Researcher: The target is a DUF6221 family protein from Aquipuribacter hungaricus.

Target sequence: MVQRGASLPEQAGPGMVPLDRFVAARLDEDPVTSARERAEAEVKRHLLAAHARTRPFTVHRAGYEFALRVVAGIWADHPDYDPTWRP

Starting nanobody sequence: QVQLAESGGGLVQPGGSLRLSCSASGGTFPIFYMGWYRQAPGKQRELVASIAMGGPIDTNYADSVKGRFTISRDNVEKRVYLEMNNLKPEDTAVYYCNAIDIFKDYWGQGTQVTVSS

Modeller: The structures and binding effects described here may be plausible, but all are computed, not measured.

Researcher: Numbering each chain sequentially, what do the binder replacements S50M and A52R in CDR2 and D105V in CDR3 do?

Modeller: Computed binding goes up, and this mutant becomes the current lead. Met50 lies against target Phe57, as serine does. Ala52 only grazes that ring, whereas the long, positive Arg52 forms a salt bridge with target Glu65. Position 105 stays marginal to target Val59. The bridge may help, but the three effects cannot be separated.

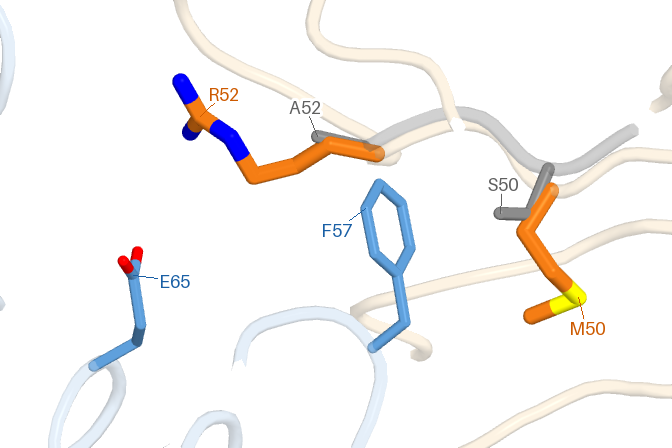
S50M and A52R beside target Phe57 and Glu65, with old side chains gray, new ones orange and target residues blue. Each close-up shows one of several predicted models, with close polar atoms joined by dashes; some don't hold up in repeat predictions, and the text doesn't count them.

Researcher: What about F32Y and Y33I in CDR1, with P56D in CDR2?

Modeller: This mutant is predicted to bind far more weakly. In the current lead, Phe32 covers target Ala62, Glu65, Phe66 and Arg69, Tyr33 meets target Phe57, Arg61 and Ala62, and binder Pro56 skims the target loop around Val17. The mutant cannot be placed reliably, so its contacts offer no explanation.

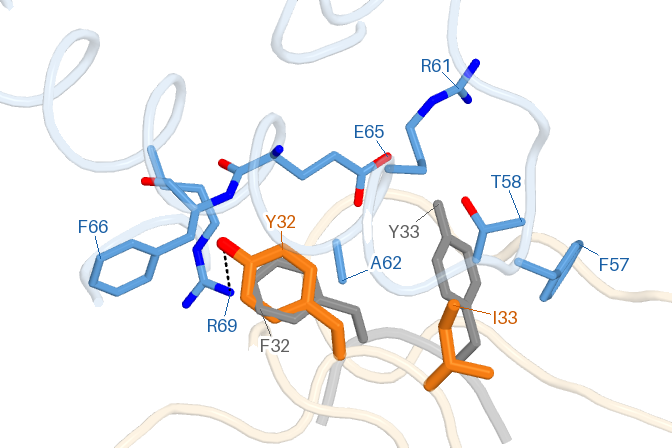
F32Y and Y33I with target Phe57, Arg61, Ala62, Glu65, Phe66 and Arg69.

Researcher: How does I102V in CDR3 fare?

Modeller: It is expected to reduce affinity, so Ile102 stays. Isoleucine rests on Ala62, Gly63 and Phe66 of the target helix. Valine, one carbon smaller, no longer reaches Ala62, and may simply bury less surface.

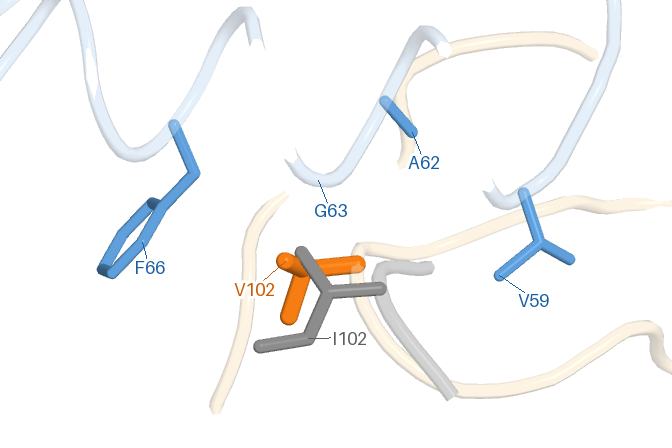
I102V against target Val59, Ala62, Gly63 and Phe66.

Researcher: And valine in CDR1, with F32V?

Modeller: Computed binding goes down. Val32 keeps target Ala62 but gives up Glu65, Phe66 and Arg69, and binder Phe29 also leaves Phe66. Hydrogen bonds appear from binder Tyr33 to target Glu65 and from the binder's Gly55 backbone to target Thr84, but apparently do not make up for valine's short reach.

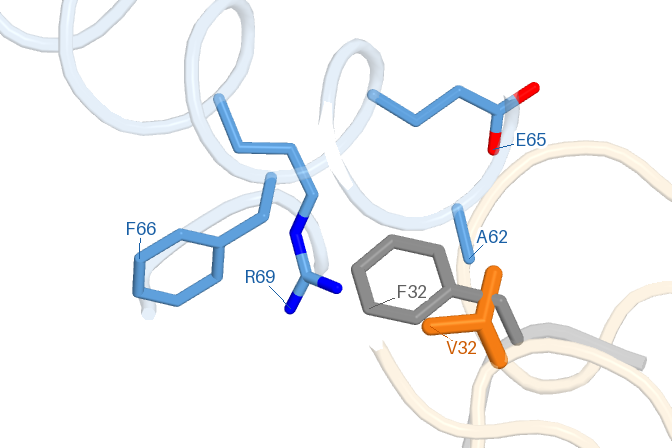
F32V facing target Ala62, Glu65, Phe66 and Arg69.

Researcher: What does M50Y do in CDR2?

Modeller: It is predicted to be damaging. Tyr50 keeps target Phe57 and adds target Pro56, and binder Tyr33 and Tyr37 gain contacts too. However, binder Phe29 and Pro30 lose target Phe66, and binder Asp58 loses Phe57. A rigid ring may shift the binder where flexible methionine fits.

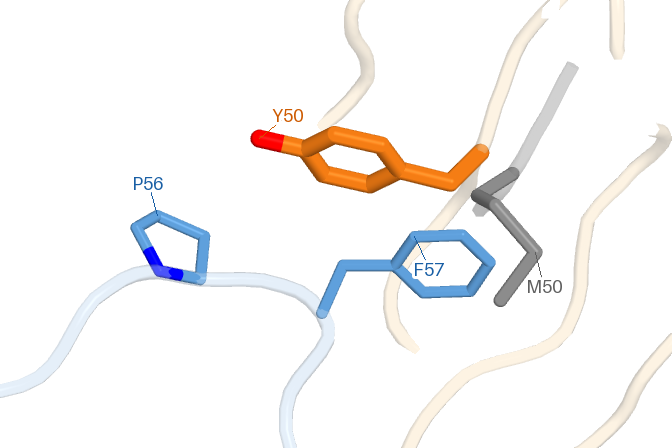
M50Y next to target Pro56 and Phe57.

Researcher: And D58F, in the same loop?

Modeller: It is predicted to be tolerated, with binding about unchanged, and is not carried forward. Like aspartate, Phe58 contacts target Phe57, and it also reaches target Pro56. Binder Pro56 settles on target Val17, but binder Arg52 loses its salt bridge, so gains and losses may cancel.

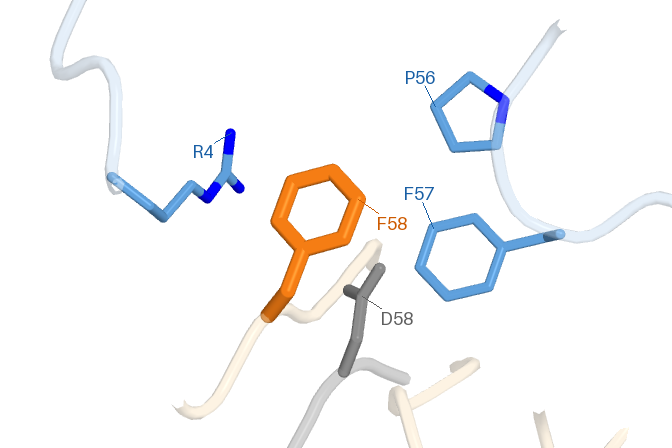
D58F with target Arg4, Pro56 and Phe57.

Researcher: What happens with I100P in CDR3?

Modeller: Computed binding drops sharply. Ile100 sits against target Thr58 and Val59, while the mutant has no dependable modelled position. Proline removes the branched side chain and constrains the backbone, and either could be responsible.

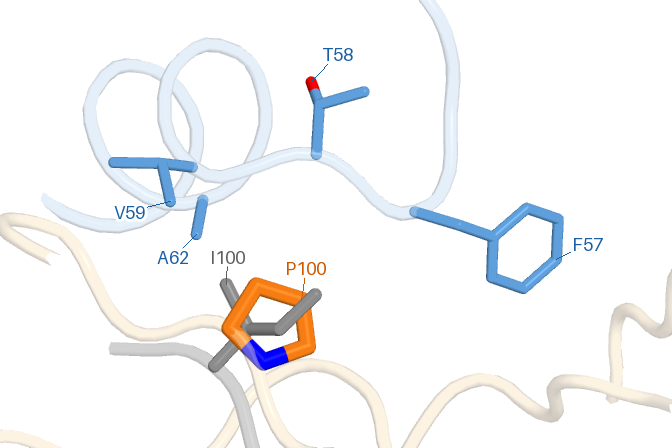
I100P near target Phe57, Thr58, Val59 and Ala62.

Researcher: And K104L, further along CDR3?

Modeller: The mutant is predicted to bind more weakly. Lysine and leucine both merely brush target Val59, and binder Tyr33 gains a hydrogen bond to the backbone of target Phe57. These contacts do not explain the decline.

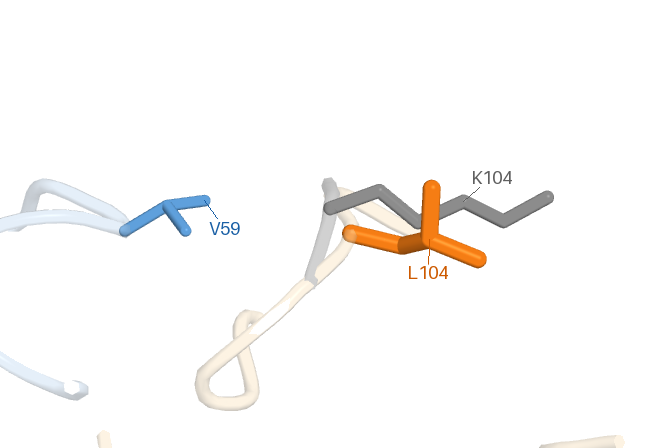
K104L beside target Val59.

Researcher: What comes of pairing Y33F in CDR1 with I102M in CDR3?

Modeller: The pair is expected to enhance affinity, and both join the current lead. Phe33 keeps target Phe57, Arg61 and Ala62, so those contacts need no hydroxyl. Met102 retains target Phe66 but loses Ala62 and Gly63, and binder Phe29 leaves Phe66. The contacts give no clear reason for the gain, and neither replacement can take sole credit.

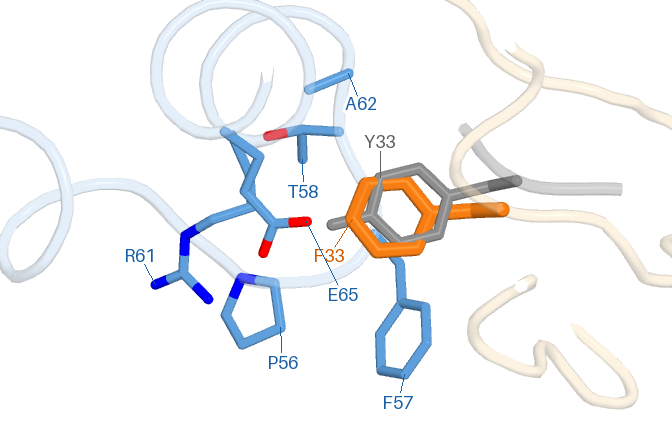
Y33F among target Phe57, Arg61, Ala62 and their neighbours.

Researcher: What about F32I in CDR1?

Modeller: Computed binding goes up, making this the current lead. Ile32 gives up the ring's contact with target Phe66 but holds Ala62, Glu65 and Arg69. Binder Phe29 returns to Phe66, and the backbones of binder Met53 and Gly55 hydrogen-bond to target Arg69 and Thr84, respectively. Isoleucine may let the loops settle while keeping reach that valine lacks, though the valine result comes from a different background.

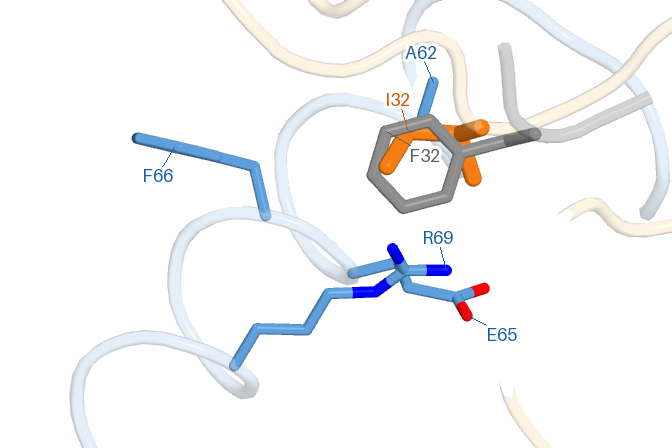
F32I against target Ala62, Glu65, Phe66 and Arg69.

Researcher: How does G55L in CDR2 turn out?

Modeller: It is predicted to be severely damaging. Leu55 meets target Gly15, but the backbone hydrogen bonds to target Thr84 and Arg69 both disappear. Binder Pro56 also loses target Val17, while binder Pro30 gains Arg69. Glycine probably permits a close approach or loop shape that a side chain disrupts.

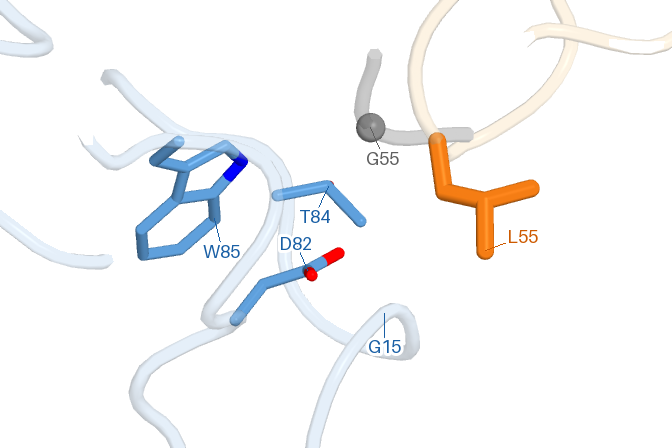
G55L with target Gly15, Asp82, Thr84 and Trp85.

Researcher: And P56N, at the adjacent binder position?

Modeller: This mutant is predicted to bind more tightly and becomes the current lead. Proline lies along target Gly15, Met16, Val17 and Pro18, whereas asparagine keeps only Pro18. Reduced contact does not account for the gain, though a freer backbone or a more polar side chain might.

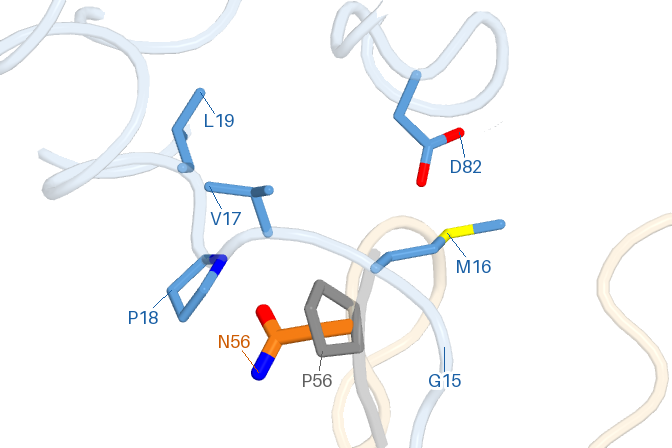
P56N alongside target Gly15 to Leu19 and Asp82.

Researcher: What do M50F and N56M do together in CDR2?

Modeller: They are expected to reduce affinity greatly. Met50 and Asn56 contact target Phe57 and Pro18, respectively, but no trustworthy arrangement emerges for the mutant. Trouble with a ring at position 50 would agree with M50Y, although Met56 may contribute.

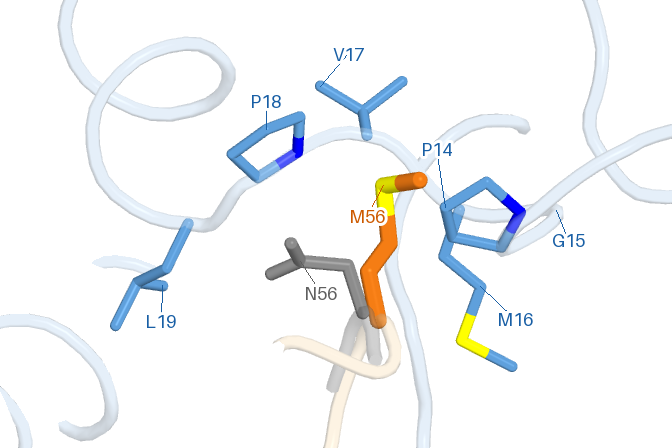
N56M laid onto the current lead's pose, beside target Pro14 to Leu19.

Researcher: How about F29P, I32V and F33I, all in CDR1?

Modeller: Computed binding falls steeply. In the current lead, Phe29 meets target Phe66, Ile32 spans target Ala62, Glu65 and Arg69, and Phe33 covers target Phe57, Arg61 and Ala62. The mutant's placement is uncertain. Shrinking all three plausibly strips away packing, but none can be singled out.

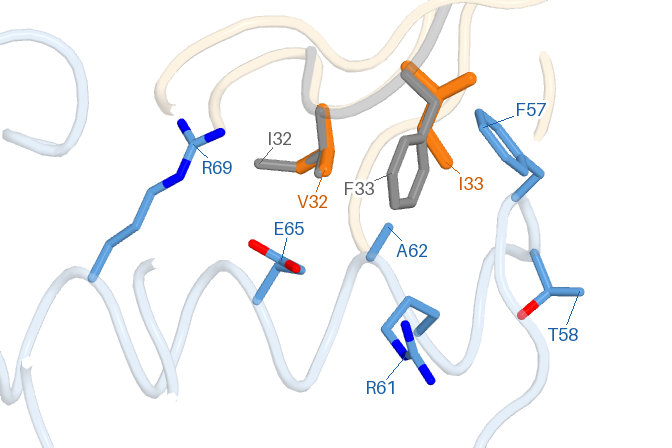
I32V and F33I with target Phe57, Arg61, Ala62, Glu65 and Arg69.

Researcher: And F33N in CDR1, with G55A and T59Y in CDR2?

Modeller: The mutant is predicted to bind much more weakly. Asn33 retains only target Phe57, Ala55 lacks glycine's hydrogen bond to target Thr84, and position 59 still just skims Phe57. Binder Ile32 loses target Arg69, and binder Arg52 trades one positive target neighbour, Arg69, for another, Arg61. New contacts with target Pro87 and Gly15 apparently cannot compensate.

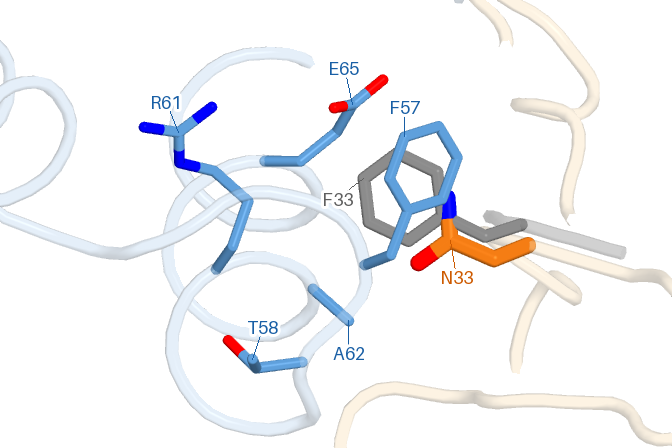
F33N facing target Phe57, Arg61, Ala62 and Glu65.

Researcher: What does F33L do alone?

Modeller: It is predicted to be highly damaging. Leucine keeps target Phe57 but loses Arg61 and Ala62, while binder Pro30 picks up target Pro87. This suggests that hydrophobicity is not enough here, and that a flat ring is needed to span the target's loop and helix.

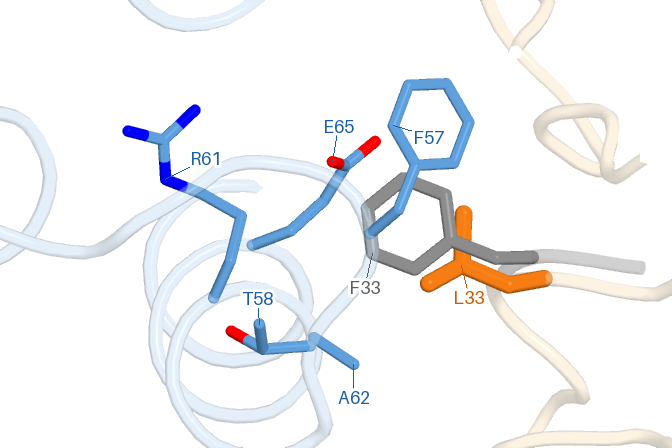
F33L beside target Phe57, Arg61, Ala62 and Glu65.

Researcher: Which design is best overall?

Modeller: The one carrying F32I, Y33F, S50M, A52R, P56N, I102M and D105V. It is predicted to bind far more tightly than the starting nanobody, with a confidently modelled interface.

Its sequence: QVQLAESGGGLVQPGGSLRLSCSASGGTFPIIFMGWYRQAPGKQRELVAMIRMGGNIDTNYADSVKGRFTISRDNVEKRVYLEMNNLKPEDTAVYYCNAIDMFKVYWGQGTQVTVSS

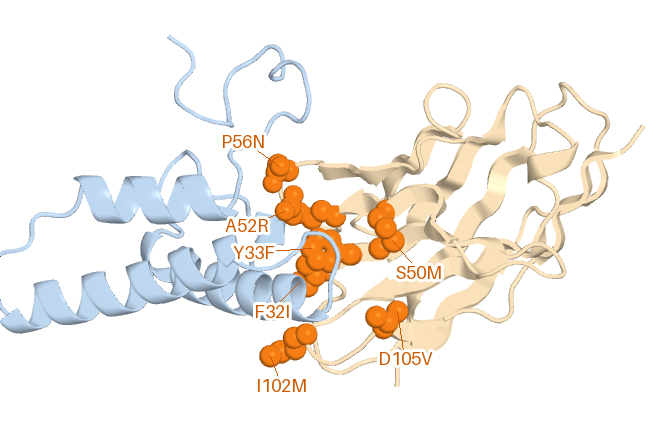
The whole final complex, target pale blue and binder pale orange, with side chains that differ from the start as orange spheres.

Researcher: So what does this target want from a binder?

Modeller: The predictions favor hydrophobic cover from target Phe57 along the helix to Arg69. On the binder, that means an aromatic ring at 33, isoleucine at 32 and 100, and Phe29, Pro30 and Met102 around target Phe66. Binder Met50, Asp58 and framework Asn60 also meet target Phe57.

Polar contacts complete the modelled interface: binder Arg52 pairs with target Glu65, and the CDR2 backbone bonds to target Arg69 and Thr84. Glycine is favored at binder position 55, and asparagine over proline at 56. Met50, Arg52, Val105 and Met102 are supported only as parts of combinations.

The predictions argue against a non-aromatic residue at 33, valine at 32 or 102, a ring at 50, bulk at 55, proline at 100 and leucine at 104.